The target is a phosphopantetheinyl transferase (holo-ACP synthase) from Winogradskyella, an enzyme of the family that attaches the phosphopantetheine arm to carrier proteins. The sequence may be one domain of it.

Target sequence: MVGNDIVDIAKAKKDSNWQRPRFLDKLFTGKEQEFIKNSEDKTITVWQLWSMKEAAYKLYVQKHPSRFYAPKQFECVAHASIWKVNYKEFSCYLSIKKTTDYIVSEARLIPHKMTSELVVFKDENLKSQSQVLRDKLSERISKIESISTNSIEFQKSEFDIPIMKFDSKRMNVSLTHHGRFGAFAF

The binder is a nanobody, a single antibody domain that usually grips its target through three loops. Residues in both chains are numbered sequentially along the sequences shown.

Starting binder sequence: QVQLVESGGGLVQAGGSLKVSCAASGRTVRELGVAWFRQAPGKEREFVSGIAILDFTRYADSVKGRFTISRDNTKNTVSLQMDSLKPEDTAVYYCAAPGGWDILKFGEDNFRYWGQGTQVTVSS

A model of the two together, with the target as the first chain:
């Protein structure tokens, strides 16, 4: 089980003003807001915490199939150099990659290194970005499992939860894209 | 599952007003981000306006000040009030909802659920 989220930093800056009234109060706890206030780059910190919440939610709904909106209740916590997100009795571990161009957060039930694979979108005339991500994920699973991509089926559940099905196996996967960038994990 | 149905399209003279509505089923609009897109003949589909959870709104530059997006949780609808309409606003208007918590991601590819569209025609 895995959740991930990618943020195109330039697109996030263009599309949203996190400094507007009530933005922080609606989405972030008092502790998270204090962390943002004390950070060296407040904008990057806002979008890092947001991507962590999104990644954790995607992992949570794989474990507990549902659909709801509660970003403030998914609290990001740094403890002993480890990032976690807590939601009620649920807890997960975050791996974060930041570059000048994007942020990727990956959530798993155990401590881990980043496994999300980056995709850069360059061509307007290709399939939708979602289809490009699914095709690349299928190619990757095909290589690892030594099976044909034709034997791999992409499926979404009732709550829009992505699954790869091949042989008699069902594999939880996570796909995300924003602006110029996408990522997938399994 | 989420199903979206648009209504309220029609013919209107330039300078007039029209309201299009998006009815959701399978989820409450309180729990959804909803956006309006439009597609004119021979053009690509473009973002018009969006309303995120917690009533965070965004507008394309071409419609700012003329269009107003709103949510009615009791009717389970999202509406787009279109004022000062111009011939270039002529298009099929689609409502759409994302698969996740997307307050940043108003690009077409980030929207999972789509309505069938409603025609808006603005005559000069």
């Amino acid at each position: 089980m895995v959740g991930n989220d990618i943020v195109d930093i330039a697109k996030a800056k263009k599309d949203s003003n996190w400094q507007r009234p009530r933005f922080l109060d609606k989405l972030f706890t008092g502790k998270e807001q204090e962390f943002i206030k004390n950070s060296e780059d407040k904008t990057i910190t806002v979008w890092q915490l947001w991507s962590m919440k999104e990644a954790a939610y995607k992992l949570y709904v794989q474990k507990h199939p549902s659909r709801f909106y509660a970003p403030k209740q998914f609290e990001c916590v740094a403890h002993a150099s480890i990032w976690k997100v807590n939601y009620k009795e649920f807890s997960c571990y975050l791996s974060i990659k930041k570059t000048t161009d994007y942020i990727v957060s990956e959530a798993r039930l155990i401590p881990h290194k980043m496994t999300s694979e980056l995709v850069v979108f360059k061509d307007e005339n290709l399939k939708s970005q979602s289809q490009v991500l699914r095709d690349k994920l299928s190619e990757r699973i095909s290589k690892i499992e030594s099976i044909s991509t034709n034997s791999i089926e992409f499926q979404k559940s009732e709550f829009d939860i992505p699954i790869m099905k091949f042989d008699s196996k069902r594999m939880n996967v996570s796909l995300t894209h924003h602006g110029r960038f996408g990522a997938f994990a399994f | 599952q989420v199903q979206l149905v648009e209504s309220g399209g029609g013919l209107v003279q330039a300078g007039g007003s029209l309201k299009v509505s998006c009815a959701a089923s399978g989820r409450t609009v309180r729990e959804l981000g909803v956006a309006w897109f439009r597609q004119a003949p021979g053009k690509e589909r473009e973002f018009v306006s969006g309303i995120a959870i917690l009533d965070f709104t965004r507008y394309a530059d071409s419609v700012k000040g003329r269009f107003t997006i709103s949510r009615d949780n009791t009717k389970n609808t999202v509406s787009l009030q279109m004022d000062s309409l111009k011939p270039e606003d002529t298009a099929v208007y689609y409502c759409a909802a994302p698969g996740g918590w997307d307050i940043l991601k108003f690009g077409e590819d980030n929207f999972r659920y789509w309505g069938q569209g409603t025609q808006v025609t603005v005559s000069s």

In the starting model, the long third loop does most of the work. Binder Trp101 sits among target Trp50, Lys53, Glu54, Tyr57, Tyr69, Ala70, Pro71 and Phe74, and bonds to the backbone of Phe68. Binder Ile103 lies against target Phe23 and Trp50, and Leu104 against Trp47 and His178. Charged pairs surround this core: binder Lys105 with target Asp5, Arg112 with Asp160, and, from the second loop, Arg58 with Asp15. Every structure and every outcome here is a computer prediction; none has been measured.

Problem: Start with the third loop. Does N110R strengthen how the binder holds onto the target?

Solution: No, binding is predicted to get weaker, so the parent sequence stays as it is. Asn110 only grazes target His177, so little is there to lose. The model doesn't place Arg110 reliably, which leaves the cause open.

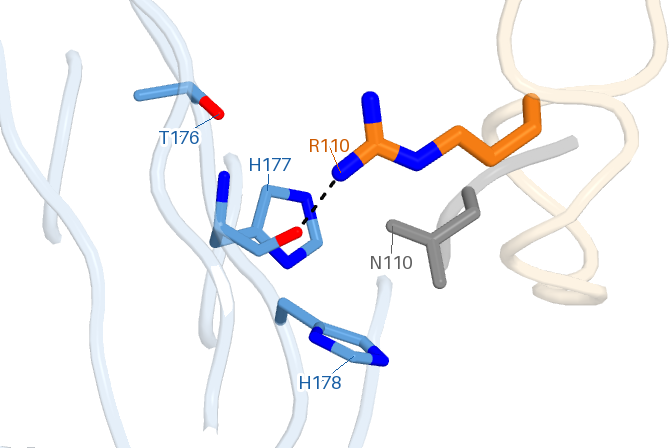
N110R, with the old side chain in gray, the new one in orange and target residues Thr176, His177 and His178 in blue. Throughout, dashed lines are the polar contacts of just the one model drawn; a bond that most other predictions lack is treated as absent in the text.

Problem: Tell me whether R58H, G99F and N110R, made together, affect how the binder binds the target.

Solution: They seem to: binding is predicted to weaken, and the parent sequence is kept. Before the change, Arg58 pairs with target Asp15 and the backbone of Gly99 bonds to target Arg67. None of the three new side chains is placed reliably, so the loss can't be pinned on any one, though N110R also loses by itself.

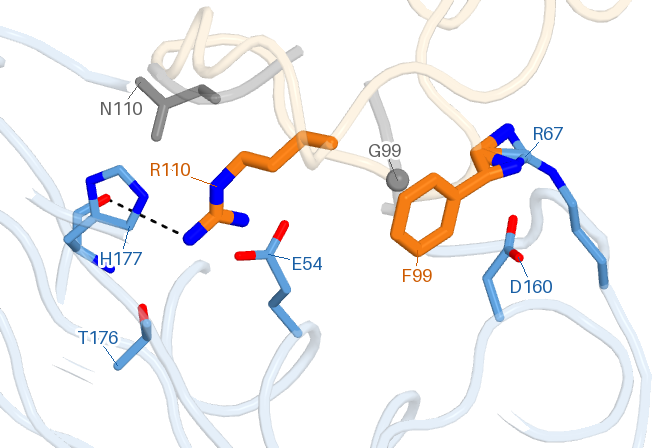
G99F and N110R, drawn with target residues Glu54, Arg67, Asp160, Thr176 and His177.

Problem: Now the second loop. Is the pair I53V and R58H a gain-of-affinity substitution?

Solution: Yes, affinity is predicted to improve, and both swaps enter the parent sequence. Val53 still rests on target Tyr69, as Ile53 does. His58 only brushes Asp15, giving up the salt bridge that Arg58 makes. The contacts don't explain the gain, and the two swaps aren't separated.

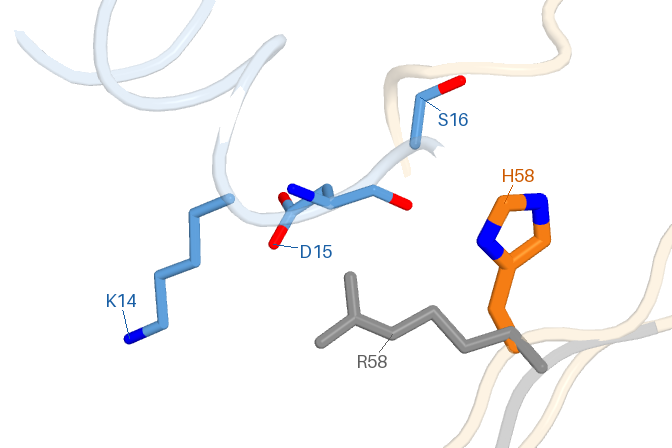
R58H, drawn with target residues Lys14, Asp15 and Ser16.

Problem: With Val53 and His58 in place, does N110R strengthen how the binder holds onto the target?

Solution: No, the prediction is again weaker binding, and Asn110 stays. It makes only slight contact with target His177, and Arg110 still has no dependable position in the model. The new second loop doesn't rescue this swap, and the contacts don't say why.

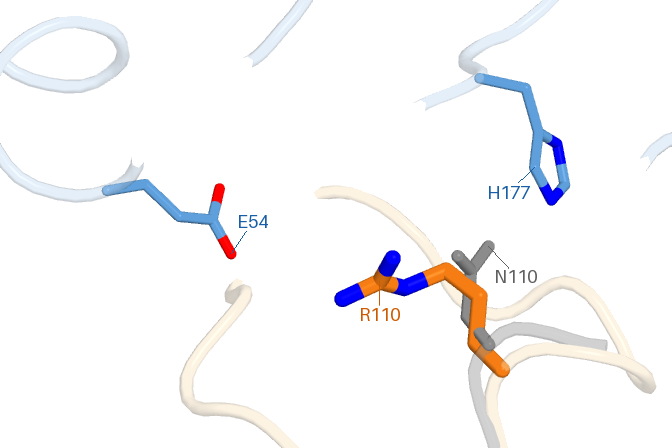
N110R in the updated parent, drawn with target residues Glu54 and His177.

Problem: Tell me whether G107Q affects how the binder binds the target.

Solution: It seems to: binding is predicted to improve, and Gln107 joins the parent sequence. Gly107 merely skims target Leu126. Gln107 bonds to the backbone of Glu124 and Gly179, bonds to Gln129 and lies against His178. The likely reason is that a polar side chain can use hydrogen-bonding groups that glycine, having no side chain, leaves unmet.

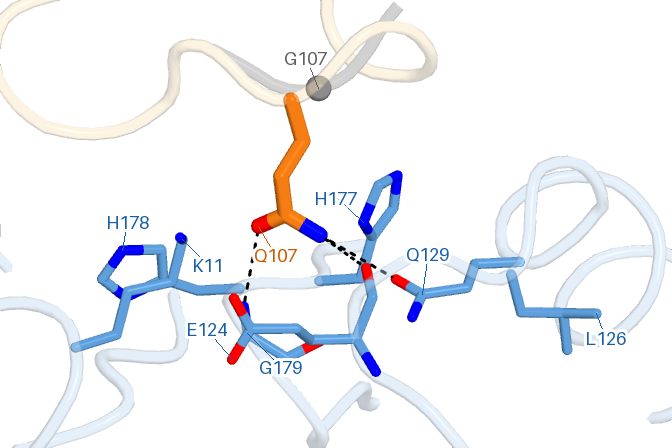
G107Q, drawn with target residues Lys11, Glu124, Leu126, Gln129, His177, His178 and Gly179.

Problem: Two residues along sits an acidic side chain. Is D109S a gain-of-affinity substitution?

Solution: No, affinity is predicted to be about unchanged, and Asp109 stays. Asp109 bonds to the backbone of target Gln129 and Ser130 and touches Ser130 and His177. Ser109 keeps just a hydrogen bond to His177. Perhaps a small polar group is enough here, even with fewer contacts.

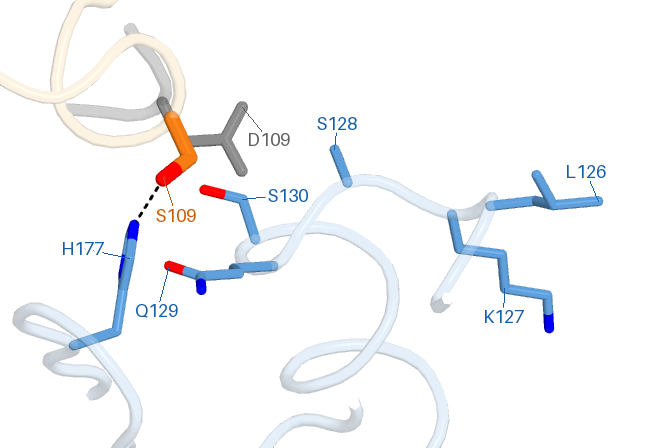
D109S, drawn with target residues Leu126, Lys127, Ser128, Gln129, Ser130 and His177.

Problem: Over to the first loop. Does L32P strengthen how the binder holds onto the target?

Solution: No, binding is predicted to stay roughly where it is, and Leu32 is kept. Leu32 has no steady contact, while Pro32 rests on target Tyr69. Nearby, binder Glu31 gains a salt bridge with Lys26, but Gln107 loses its contact with His178 and Asp109 its bond to the backbone of Gln129. These gains and losses may roughly cancel.

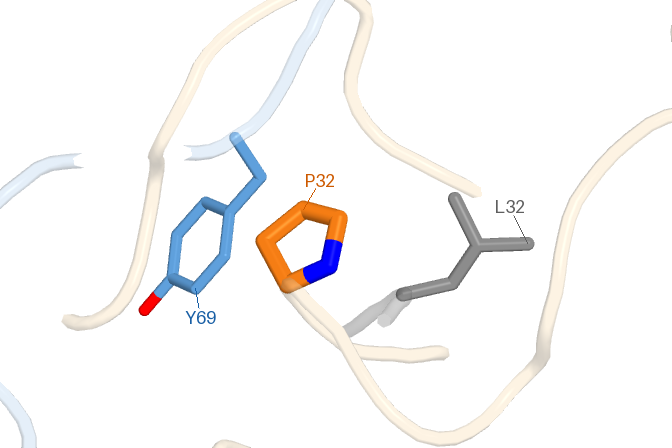
L32P, with the old binder laid onto the new pose and target residue Tyr69 drawn.

Problem: Tell me whether L54M affects how the binder binds the target.

Solution: It doesn't appear to: predicted binding is about the same, and Leu54 stays. Either residue's backbone bonds to target Lys26, and either side chain lies against Lys26 and Tyr69. Leucine and methionine are both nonpolar and similar in size, which probably explains the tie.

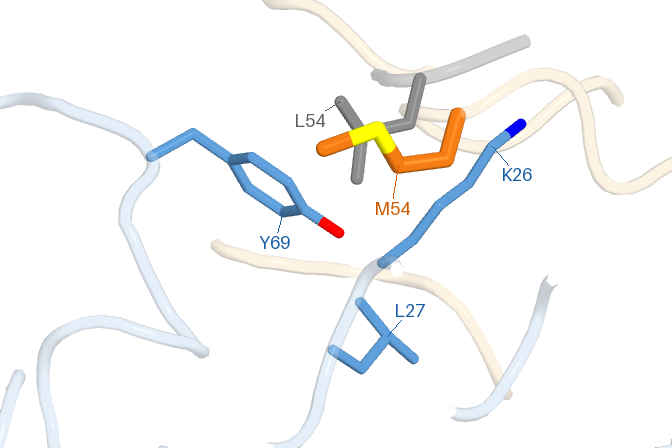
L54M, drawn with target residues Lys26, Leu27 and Tyr69.

Problem: Back to position 107. Is Q107L a gain-of-affinity substitution?

Solution: No, it is predicted to reduce affinity by a large margin, and Gln107 is kept. Gln107 bonds to Gln129 and to the backbone of Glu124 and Gly179. Leu107 isn't placed reliably, but a nonpolar side chain can't make hydrogen bonds, so losing them is the probable cost.

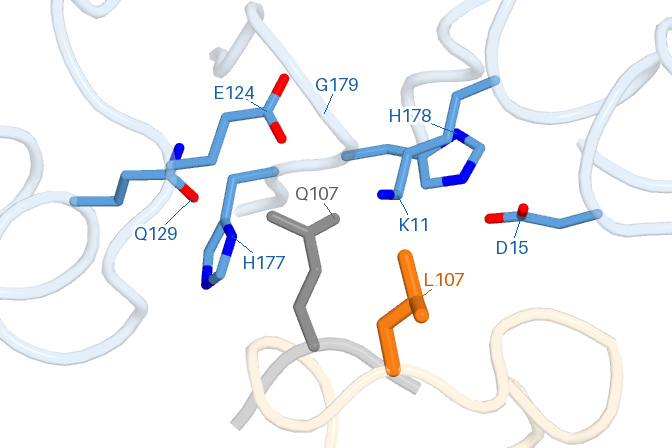
Q107L, drawn with target residues Lys11, Asp15, Glu124, Gln129, His177, His178 and Gly179.

Problem: Does the pair W101F and D102F strengthen how the binder holds onto the target?

Solution: No, binding is predicted to get weaker, and the parent sequence keeps Trp101 and Asp102. Trp101 touches eight target residues and bonds to the backbone of Phe68; Phe101 keeps only Tyr57. Position 102 just grazes Tyr69 before and after. The smaller ring at 101 probably fills its site less well, though the swaps are tested only together.

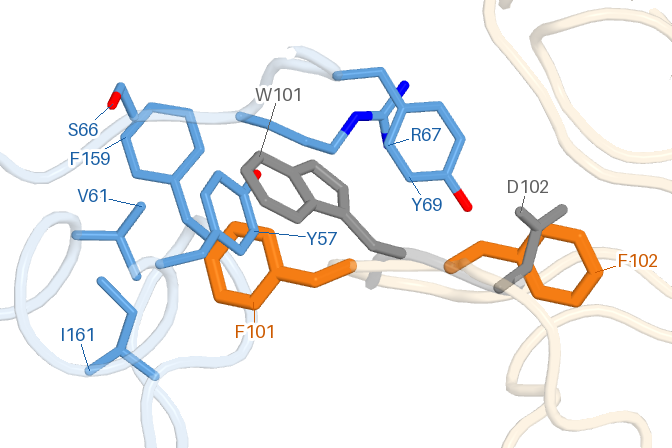
W101F and D102F, with the old binder laid onto the new pose and target residues Tyr57, Val61, Ser66, Arg67, Tyr69, Phe159 and Ile161 drawn.

Problem: Tell me whether N110D affects how the binder binds the target.

Solution: It seems to: binding is predicted to weaken greatly, so Asn110 stays. Asp110 lightly touches target Ser130, Lys156, Asp160 and His177. Elsewhere, Leu104 loses Ala12, and Gln107 loses His178 and the backbone of Gly179. Asp160 may repel the new negative charge, but Lys156 should attract it, so the size of the loss isn't fully explained.

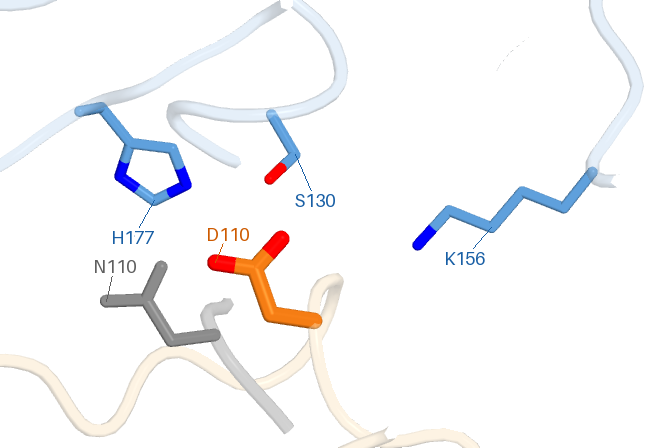
N110D, drawn with target residues Ser130, Lys156 and His177.

Problem: Is L104D a gain-of-affinity substitution?

Solution: No, it is predicted to reduce affinity, and Leu104 is kept. Leu104 lies against target Val7, Ala12, Trp47 and His178. Asp104 holds on to Trp47 and gains a hydrogen bond to Ser16, but it gives up the other three. A charged group probably suits this largely nonpolar patch poorly.

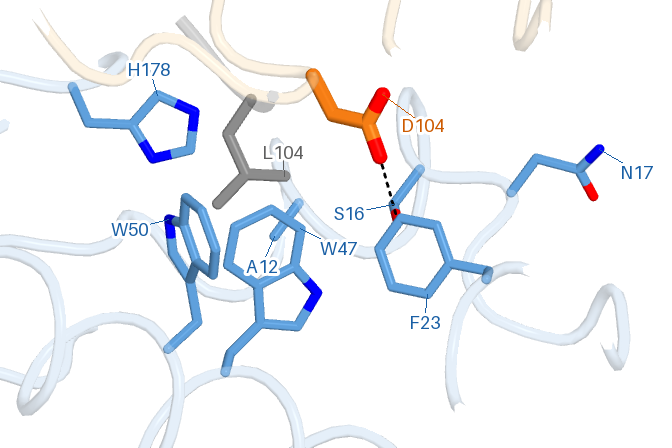
L104D, drawn with target residues Ala12, Ser16, Asn17, Phe23, Trp47, Trp50 and His178.

Problem: Does the trio I103T, L104I and D109Y strengthen how the binder holds onto the target?

Solution: No, binding is predicted to be far weaker, and all three original residues stay. Ile103 sits on target Phe23, Leu27 and Trp50, Leu104 on its nonpolar patch, and Asp109 bonds around Gln129 and Ser130. None of the replacements is placed reliably, and nothing here shows which does the harm.

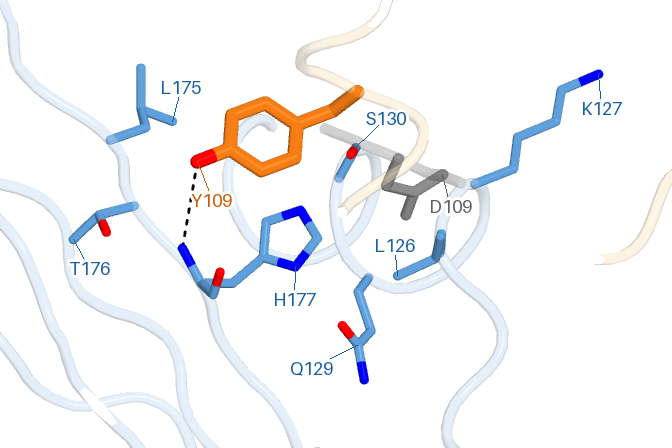
D109Y, drawn with target residues Leu126, Lys127, Gln129, Ser130, Leu175, Thr176 and His177.

Problem: Tell me whether V53I and Q107G, which restore two starting residues, affect how the binder binds the target.

Solution: They seem to: binding is predicted to weaken, so Val53 and Gln107 remain. Ile53 rests on target Tyr69 just as Val53 does. Gly107 has no steady contact, and the glutamine's hydrogen bonds vanish. That loss is the likelier cause, though this test changes both positions.

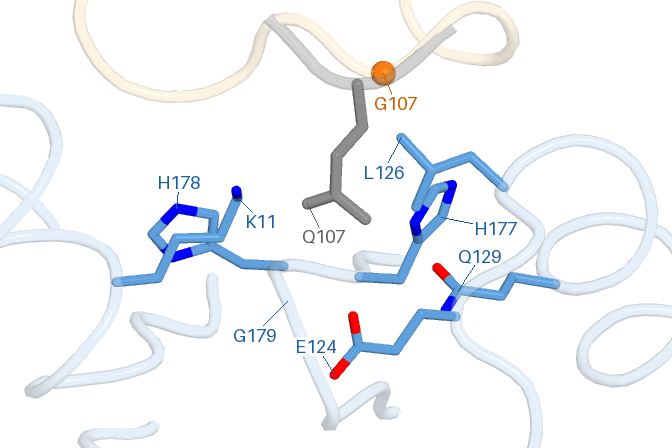
Q107G, drawn with target residues Lys11, Glu124, Leu126, Gln129, His177, His178 and Gly179.

Problem: At the start of the third loop, is P98R a gain-of-affinity substitution?

Solution: Yes, affinity is predicted to improve, and Arg98 enters the parent sequence. Yet neither Pro98 nor Arg98 has a steady target contact in these models. Elsewhere, binder Asp61 gains a salt bridge with target Lys14, while Tyr113 loses its bond to Arg67. How the swap might cause such shifts isn't clear.

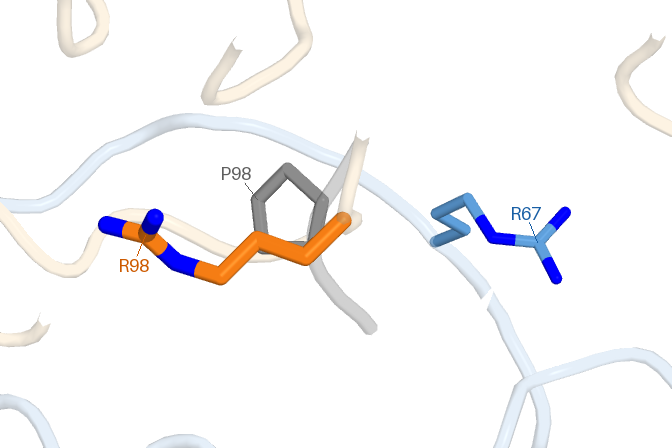
P98R, drawn with target residue Arg67.

Problem: Does the trio G99F, F106W and N110R strengthen how the binder holds onto the target?

Solution: Yes, binding is predicted to strengthen, and all three swaps join the parent sequence. Phe99 now lies on target Arg67, where Gly99 has no steady contact. Trp106 touches nothing steadily, as Phe106 before it. Arg110 bonds to the backbone of His177, whereas Asn110 bonds to its side chain. The added contact at 99 may help, but the trio can't be split, and N110R loses when tried alone in earlier parents.

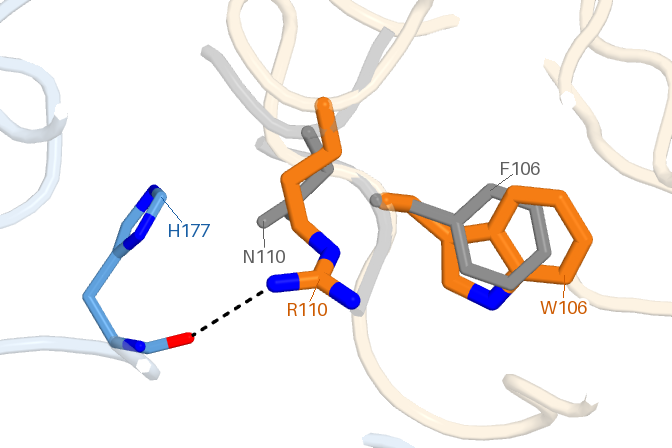
N110R and F106W, drawn with target residue His177.

Problem: Tell me whether F99Y affects how the binder binds the target.

Solution: It doesn't appear to: predicted binding is about the same, and Phe99 stays. Both aromatic rings lie on target Arg67, and the tyrosine's extra hydroxyl group brings no new contact there.

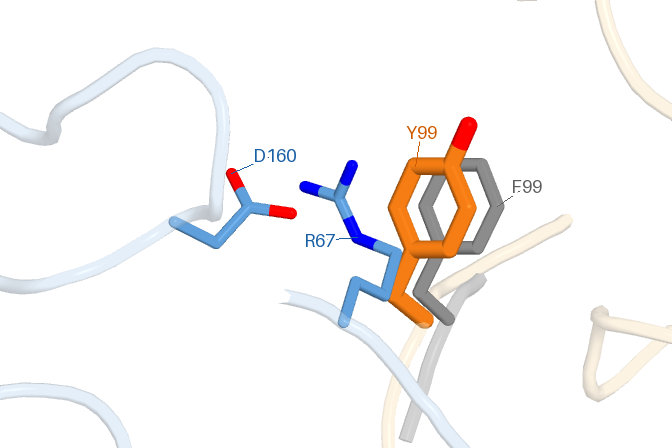
F99Y, drawn with target residues Arg67 and Asp160.

The best design overall is therefore the parent sequence carrying I53V, R58H, P98R, G99F, F106W, G107Q and N110R, predicted to bind far better than the starting design.

Final binder sequence: QVQLVESGGGLVQAGGSLKVSCAASGRTVRELGVAWFRQAPGKEREFVSGIAVLDFTHYADSVKGRFTISRDNTKNTVSLQMDSLKPEDTAVYYCAARFGWDILKWQEDRFRYWGQGTQVTVSS

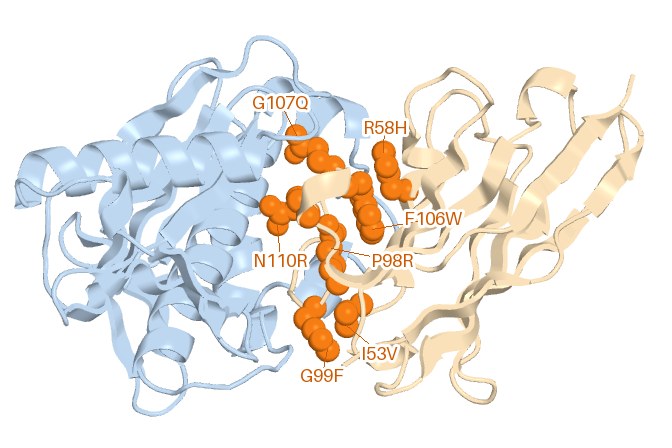
The whole final complex, with the target in pale blue, the binder in pale orange and the side chains that differ from the start as orange spheres.

So what does this target want from a binder? The predictions favor a third loop with a nonpolar center and polar or charged surroundings. Position 101 carries a broad aromatic contact, and tryptophan looks better than phenylalanine, though that test also changes 102. Position 104 wants a nonpolar side chain, not an acid. Ile103 fits the same greasy surface, but its only test is part of a losing trio.

Position 107 wants a polar side chain that can form hydrogen bonds: glutamine is favored, leucine is strongly disfavored, and glycine leaves the site empty. Position 109 accepts aspartate or serine about equally. At 110, avoid aspartate; arginine is favored only alongside Phe99 and Trp106. An aromatic ring at 99 can cover target Arg67, and phenylalanine and tyrosine do so equally well.

In the second loop, leucine or methionine serves at 54, while valine at 53 and histidine at 58 are favored as a pair. Arginine at 98 is favored for reasons the contacts don't show. Lys105 and Arg112 are never varied, but their modelled salt bridges with target Asp5 and Asp160 are a sensible reason to keep positive charge there.